# A Nanobody Interface with Holo-[acyl-carrier-protein] Synthase

The target was holo-[acyl-carrier-protein] synthase from Fibrobacterota.

Target sequence: MIKGIGTDVVEIQRIEKMISNYGDLFLKKVFTEQEMAFCNRMAFPAPHFAGRWAAKEAFYKALPVSCQQHSFWKSIEIIPGEDGRKPVVRIIDEKLKEVLKGESVSSVHVSISHERSICTAVVIIE

Starting nanobody, numbered sequentially along the chain: EVQLVESGGGLVQPGGSLRLSCAASGFAVRRFDVAWFRQAPGKEREGVSGIKSIVDLTYYADSVKGRFTISSDNAKNTVYLQMNSLRPEDTAVYYCARGGRGVYSGLNPEDYDYWGKGTLVTVSS

Folding the sequences together gives this model.
């Protein structure tokens, strides 16, 4: 049973400006070391950071309202799946895990896409 | 539910000071951009000052720099605007607003999705 769906759209340039203006102040607030390592291996890191930003925003919007106050940017991590390509959401924060279990959440799904200047993400929580 | 409640407005003489408070509930102020806007009669709502929580920075409209100071108390979940050296042109209804999670332009009202009802500040002899 689907408990929530969230979407987000972000301009890659907006993320580029945050990286350019604030560097690690922004990056380390939002992204885990594993996420930064993955994105920084890409020829153009900004679209990959933007995709993960959109995914984290979409995740927040998909959460049951009772869970939203326990969700930070780094409460989850967007990592490559088993095939190394499709992203998966890993819940890192122990309090968030606890409240999600209390809401009988069994799985979280994410899809990320981008076109030129825009990234989109969709998250489904069931 | 998200709520923002402003207080601290009133009548003050030019050169005087006021401190506005924005008590927030339903979200943590340290996780969202929170900003003060103001609207004078017959004018468009304009940005005054904000906190970009994602990088823990404060910012100000040029017209208030050096006179106004924004701050927050995370334990009280409250954002403050200390207004010094007030001028007649600072007369307006002041609104507290919550934006998205950190990548918005700081002073564009269209980037803010929750608003308080406002508190009136009148600067007059």
């Amino acid at each position: 049973m689907i408990k929530g769906i969230g979407t987000d759209v972000v301009e890659i340039q907006r993320i580029e400006k945050m990286i350019s203006n604030y560097g690690d102040l922004f990056l380390k607030k939002v992204f885990t070391e594993q996420e930064m390592a993955f994105c920084n291996r890409m020829a153009f890191p900004a679209p990959h950071f933007a995709g993960r930003w959109a995914a984290k925003e979409a995740f927040y919007k998909a959460l049951p309202v009772s869970c939203q106050q326990h969700s930070f940017w780094k409460s989850i991590e967007i990592i490559p799946g088993e095939d190394g390509r499709k992203p998966v959401v890993r819940i890192i924060d122990e309090k968030l895990k606890e409240v999600l279990k209390g809401e009988s959440v069994s799985s979280v799904h994410v899809s990320i896409s981008h076109e030129r200047s825009i990234c989109t993400a969709v998250v489904i929580i069931e | 539910e998200v709520q923002l409640v402003e207080s601290g407005g009133g009548l003050v003489q030019p050169g005087g000071s006021l401190r506005l408070s924005c008590a927030a509930s339903g979200f943590a102020v340290r996780r969202f951009d929170v900003a003060w806007f103001r609207q004078a009669p017959g004018k468009e709502r304009e940005g005054v000052s904000g906190i970009k929580s994602i990088v823990d920075l404060t910012y100000y409209a040029d017209s208030v720099k050096g006179r106004f100071t924004i701050s927050s108390d995370n334990a009280k979940n409250t954002v403050y605007l200390q207004m010094n050296s007030l001028r007649p042109e600072d007369t307006a209804v002041y609104y507290c607003a919550r934006g998205g999670r950190g990548v918005y332009s700081g002073l564009n009202p269209e980037d803010y999705d929750y608003w308080g009802k406002g508190t009136l500040v009148t600067v007059s002899s």

All structures and binding changes described here were computational predictions, not laboratory measurements.

## CDR1 and the tip of CDR3

On the matter of G26→A, in the binder's CDR1, predicted binding was essentially unaffected. Neither glycine nor alanine held a stable contact with the target, so the added methyl group apparently had nothing to engage. The starting design remained the incumbent, the best design so far and the parent of the next variant.

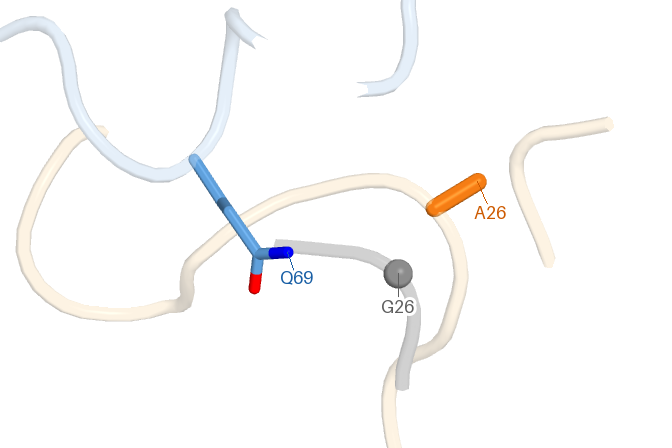
The G26→A site near target Q69, with the old side chain in gray, the new one in orange and target residues in blue. These views use one predicted model apiece and draw its polar contacts as dashes; the text counts only contacts that most of the models share.

The consequence of V103→L, in CDR3, was a predicted gain in complex formation. Valine had rested against target R14, M18 and W53. Leucine kept these partners and also reached target I15 and F26, although binder K52 lost its contact with M18. The longer side chain probably filled this largely hydrophobic patch more completely, and the variant became the incumbent.

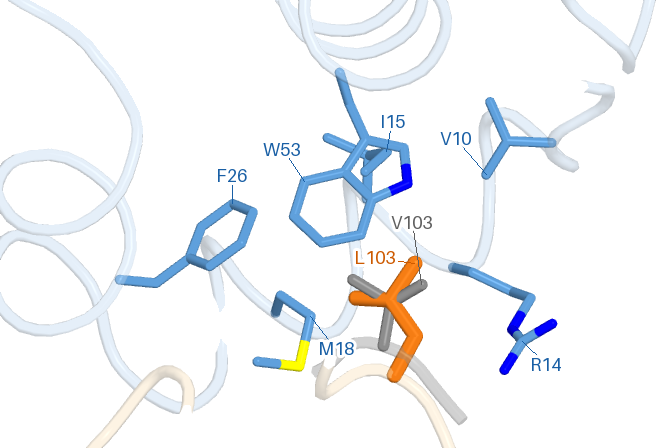
V103→L among target V10, R14, I15, M18, F26 and W53.

## CDR2 and the base of CDR3

When K52→R was introduced into CDR2, predicted binding declined sharply. Lysine had lain against target Y22, whereas the arginine variant could not be placed on the target with confidence. The charge was conserved, so the bulkier guanidinium group may have been at fault, but no reliable contacts were available to show this. Lysine was retained.

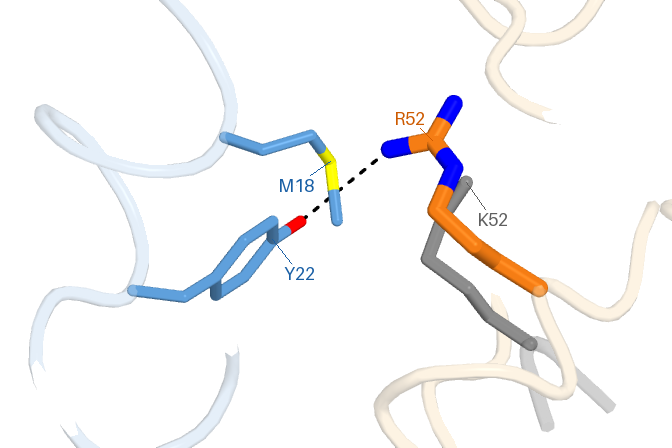
K52→R beside target M18 and Y22.

For L57→P/R101→K, modelled binding suffered severely, and again no reliable arrangement emerged. In the incumbent, L57 of CDR2 had leaned on target Y22, while R101 of CDR3 had formed a salt bridge with target E57 and lain against Y60. Proline restricts the backbone and lysine offers fewer hydrogen bonds than arginine, so either could have been responsible. Neither was kept.

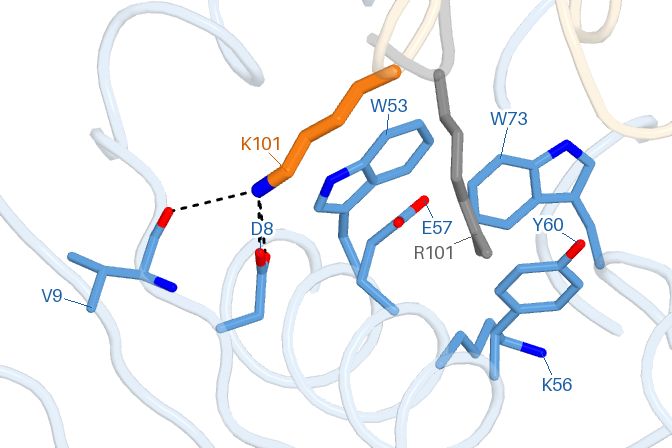
R101→K with target D8, V9, W53, K56, E57, Y60 and W73.

The CDR3 pair G100→R/G102→S brought a predicted gain. Neither glycine had made a lasting contact, R100 made none either, and S102 only grazed target W53. These contacts did little to explain the result, although replacing glycines may have made the loop less flexible. Both mutations passed into the incumbent, their separate contributions unknown.

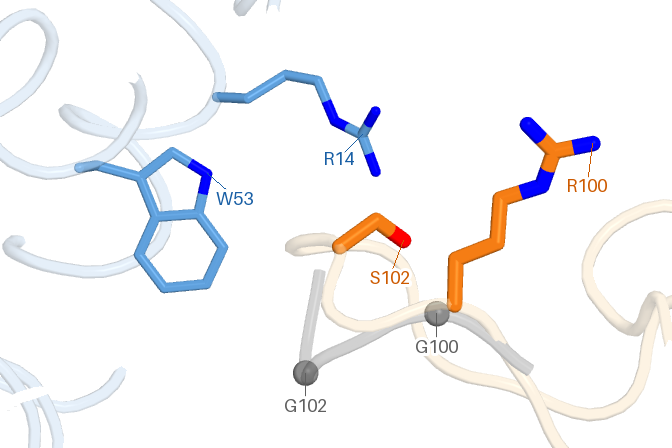
G100→R/G102→S near target R14 and W53, with the old binder superposed on the new pose.

## The target's Q69–W73 loop and helical face

When A28→R was introduced into CDR1, predicted binding improved. Alanine had touched target F72 alone, while arginine lay against both F72 and Q69. A long side chain with a polar tip plausibly suited this loop, where an aromatic ring sat near an amide. The mutation was carried forward.

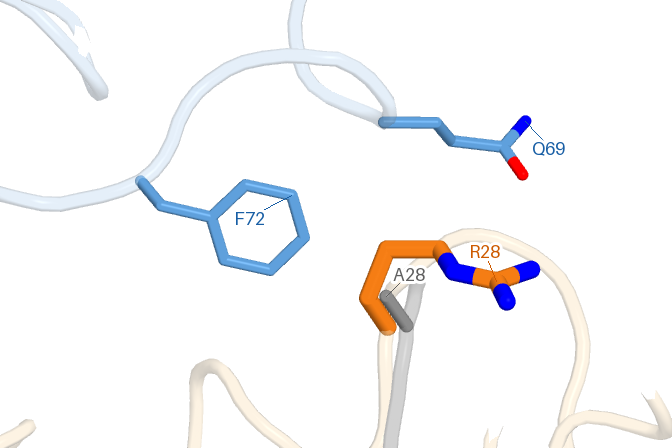
A28→R against target Q69 and F72.

With L103→A, expected binding suffered greatly. Leucine had spanned target R14, I15, M18, F26 and W53, of which alanine reached only W53. Together with the earlier advantage of leucine over valine, this suggested that the patch rewarded a hydrophobic side chain long enough to cover it. The incumbent kept leucine.

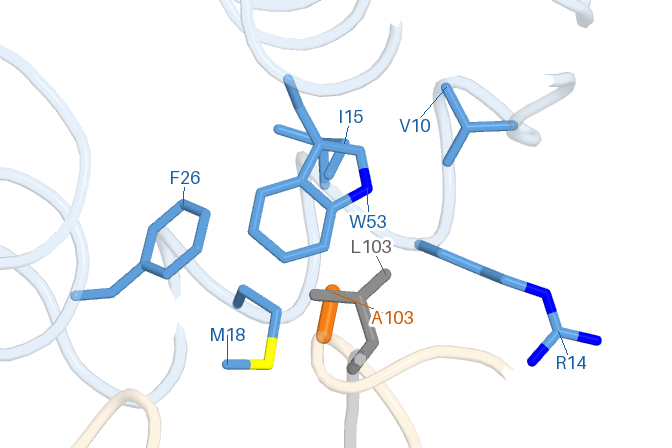
L103→A facing target V10, R14, I15, M18, F26 and W53.

The outcome of I54→V/Y104→D was a gain in modelled binding. In CDR2, valine preserved isoleucine's packing with target F26, W53 and W73 but fell short of V30. In CDR3, tyrosine had made a backbone hydrogen bond to target R14, whereas aspartate only brushed R14, M18 and Y22. An acidic group near R14 may have been favorable, but the contacts offered no clear explanation, and neither mutation was tested alone. The pair entered the incumbent.

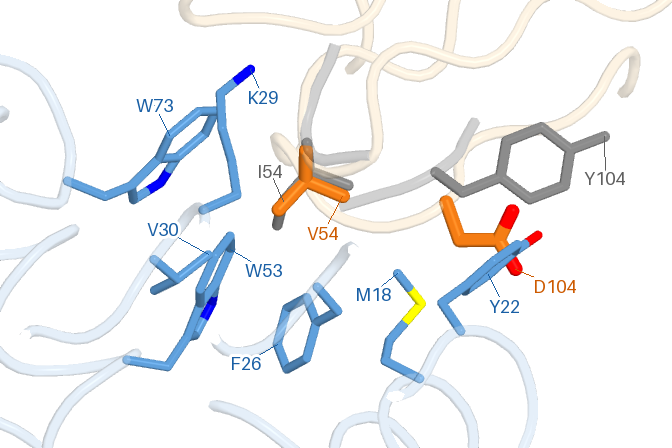
I54→V/Y104→D with target M18, Y22, F26, K29, V30, W53 and W73.

When V54→F was introduced, predicted binding fell steeply. Phenylalanine still met target W53 and W73 and formed a backbone hydrogen bond to K29, but it lost valine's contact with F26. A new salt bridge between binder D104 and target R14 did not compensate. A site that accommodated isoleucine and valine was probably too confined for a rigid aromatic ring, and valine stayed.

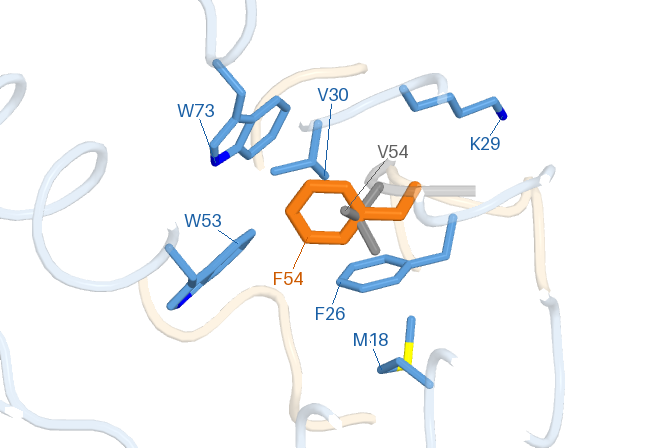
V54→F among target M18, F26, K29, V30, W53 and W73.

As for S102→G/L103→R, computed binding suffered heavily. Serine had no persistent contact in the incumbent, and glycine gained a backbone hydrogen bond to target R14. Arginine, however, gave up leucine's packing on target I15, M18, F26 and W53 and scarcely reached R14. A positive charge would be ill suited to a hydrophobic patch bordered by another arginine, although the restored glycine may have contributed to the loss. The variant was discarded.

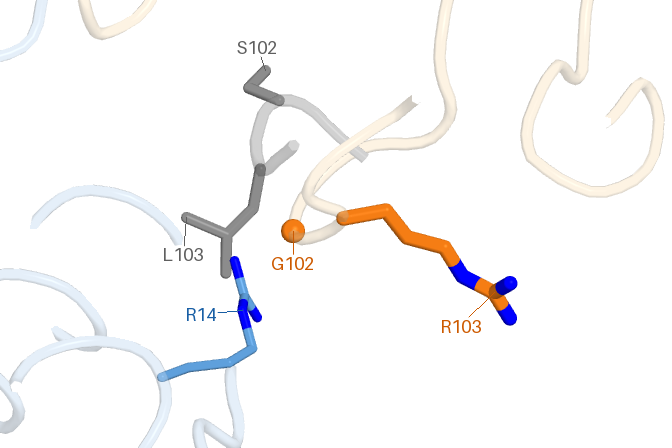
S102→G/L103→R near target R14, with the old binder superposed on the new pose.

## The charged margin and the aromatic core

G99→A, at the start of CDR3, produced a predicted gain. Neither residue engaged the target consistently, but nearby binder R101 acquired a salt bridge with target D8 and a hydrogen bond to the backbone of V9. Alanine may therefore have acted indirectly, favoring a loop shape that presented R101 to this strand. The variant became the incumbent.

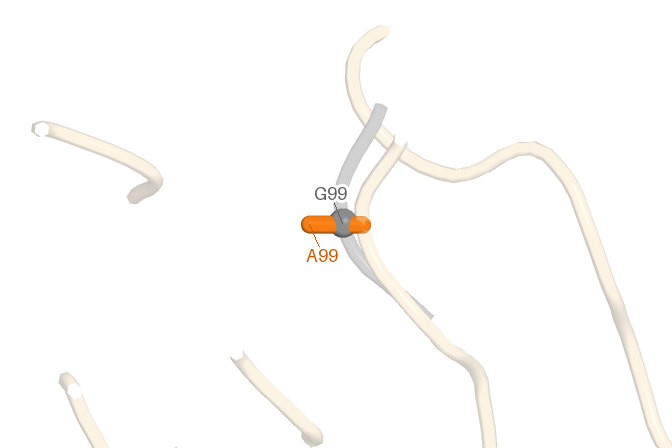
G99→A, with no target residue close enough to be drawn.

When R31→N/R101→Y was introduced, predicted binding declined markedly. In the incumbent, R31 of CDR1 had formed a salt bridge with target E57 and lain against Y60, F72 and W73; asparagine retained only F72. Tyrosine at binder position 101 rested on target W53, E57 and W73. It avoided arginine's proximity to the like-charged target R14 but forfeited the bonds to D8 and V9.

Elsewhere, binder R100 took over target E57 and Y60, and the backbone of binder S53 bonded to target K29, while binder R28 and K52 lost target Q69 and Y22, respectively. This rearrangement apparently could not replace the two arginines, and the incumbent stood.

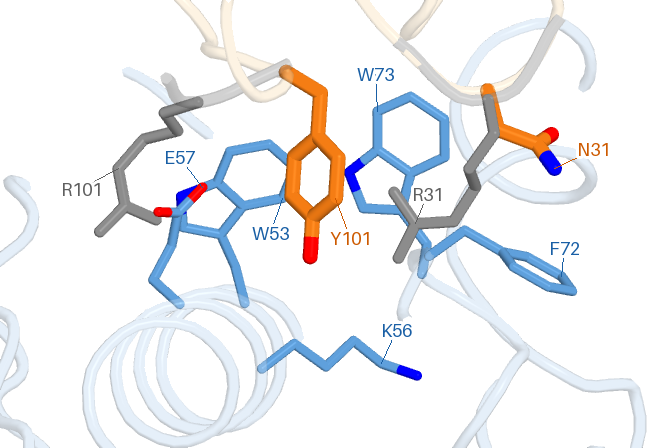
R31→N/R101→Y with target W53, K56, E57, F72 and W73, the old binder superposed on the new pose.

In the case of V54→E, modelled binding suffered drastically. Valine, as modelled in this incumbent, sat among target F26, V30, W53 and W73, while the glutamate variant yielded no trustworthy complex. Burying a carboxylate among nonpolar side chains would be costly, which, with the phenylalanine result, pointed to a need for a compact aliphatic residue. Valine was kept.

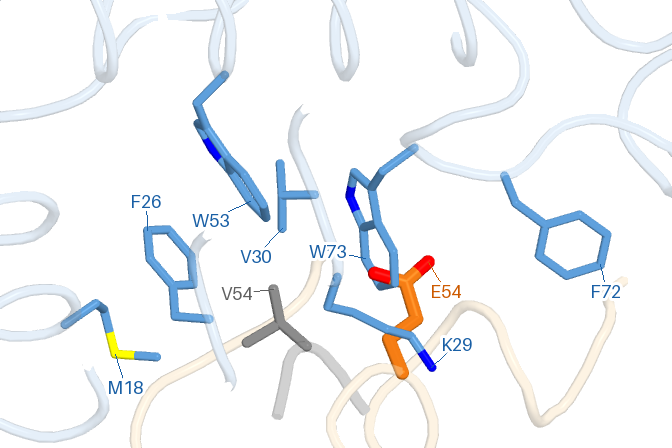
V54→E with target M18, F26, K29, V30, W53, F72 and W73, the variant superposed on the earlier design's pose.

The effect of R101→Y/D104→T on complex formation was a large predicted loss. Tyrosine lay against target R14 in place of arginine's bonds to D8 and V9. Threonine only skimmed target M18, whereas aspartate had formed a salt bridge with R14. Binder R31 also lost target F72, and L103 lost I15 and F26. Removing both charge pairs may have loosened the neighboring hydrophobic packing, though the loss could not be assigned to either mutation. Neither was adopted.

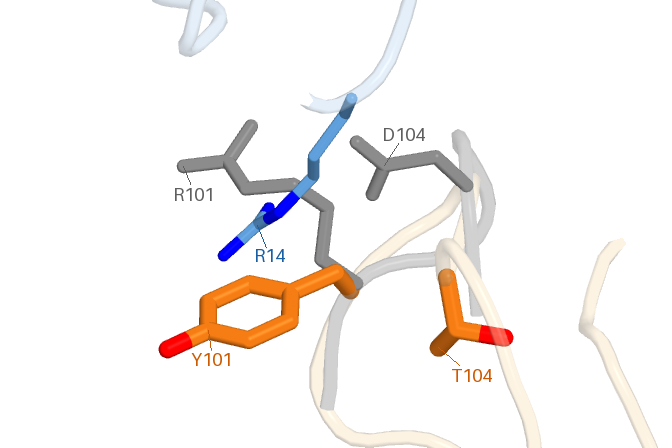
R101→Y/D104→T near target R14, with the old binder superposed on the new pose.

When R31→N was introduced alone, predicted binding declined. Asparagine kept target F72 and hydrogen-bonded to the backbone of S71, but lost the salt bridge with E57 and the packing on Y60 and W73. Binder R101 left target D8 and V9 to pair with E57. Binder L57 gained target L25, and binder R30 was no longer close to the like-charged target K29, but these changes did not suffice. Arginine's reach and charge both appeared useful at position 31, and it was retained. The loss was smaller than for R31→N/R101→Y, suggesting that the tyrosine had added a cost of its own.

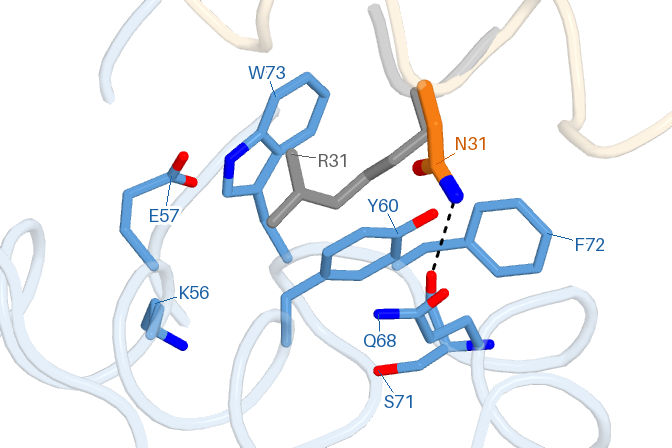
R31→N with target K56, E57, Y60, Q68, S71, F72 and W73.

## The assembled interface

The best design overall carried A28→R/I54→V/G99→A/G100→R/G102→S/V103→L/Y104→D. It was predicted to bind far better than the starting nanobody, and its interface was modelled with confidence.

Final sequence: EVQLVESGGGLVQPGGSLRLSCAASGFRVRRFDVAWFRQAPGKEREGVSGIKSVVDLTYYADSVKGRFTISSDNAKNTVYLQMNSLRPEDTAVYYCARARRSLDSGLNPEDYDYWGKGTLVTVSS

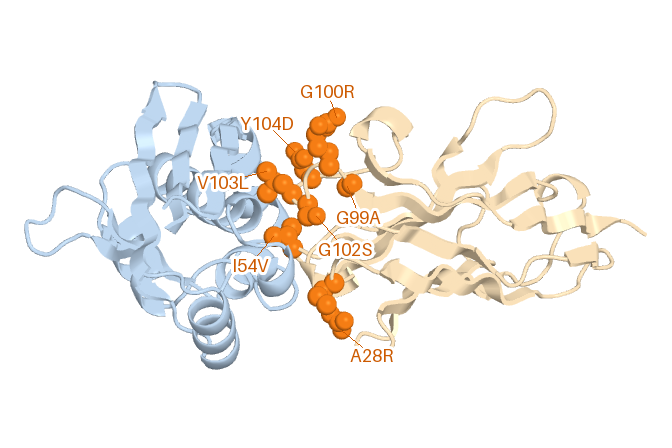
The whole final complex, with the target in pale blue, the binder in pale orange and side chains that differ from the start as orange spheres.

The predictions favored a hydrophobic core built on two binder positions: a compact aliphatic residue at 54, against target F26, V30, W53 and W73, and leucine at 103, against target I15, M18, F26 and W53. Binder K52, V55 and L57 covered target Y22 alongside it.

Around this core, they favored long or complementary charged side chains. Binder R28 reached target Q69 and F72, and R31 joined target E57 to the neighboring aromatic residues. Binder R101 paired with target D8, D104 with R14, and the untested D56 with K29. Alanine at binder position 99 seemed to support CDR3 indirectly, as the joint replacement of glycines 100 and 102 may also have done.

The predictions disfavored an aromatic or acidic residue at binder position 54, a short one at 103, arginine at 52 and asparagine at 31. Proline at 57, arginine at 103, threonine at 104 and lysine or tyrosine at 101 also warranted caution, although each was tested only alongside another mutation.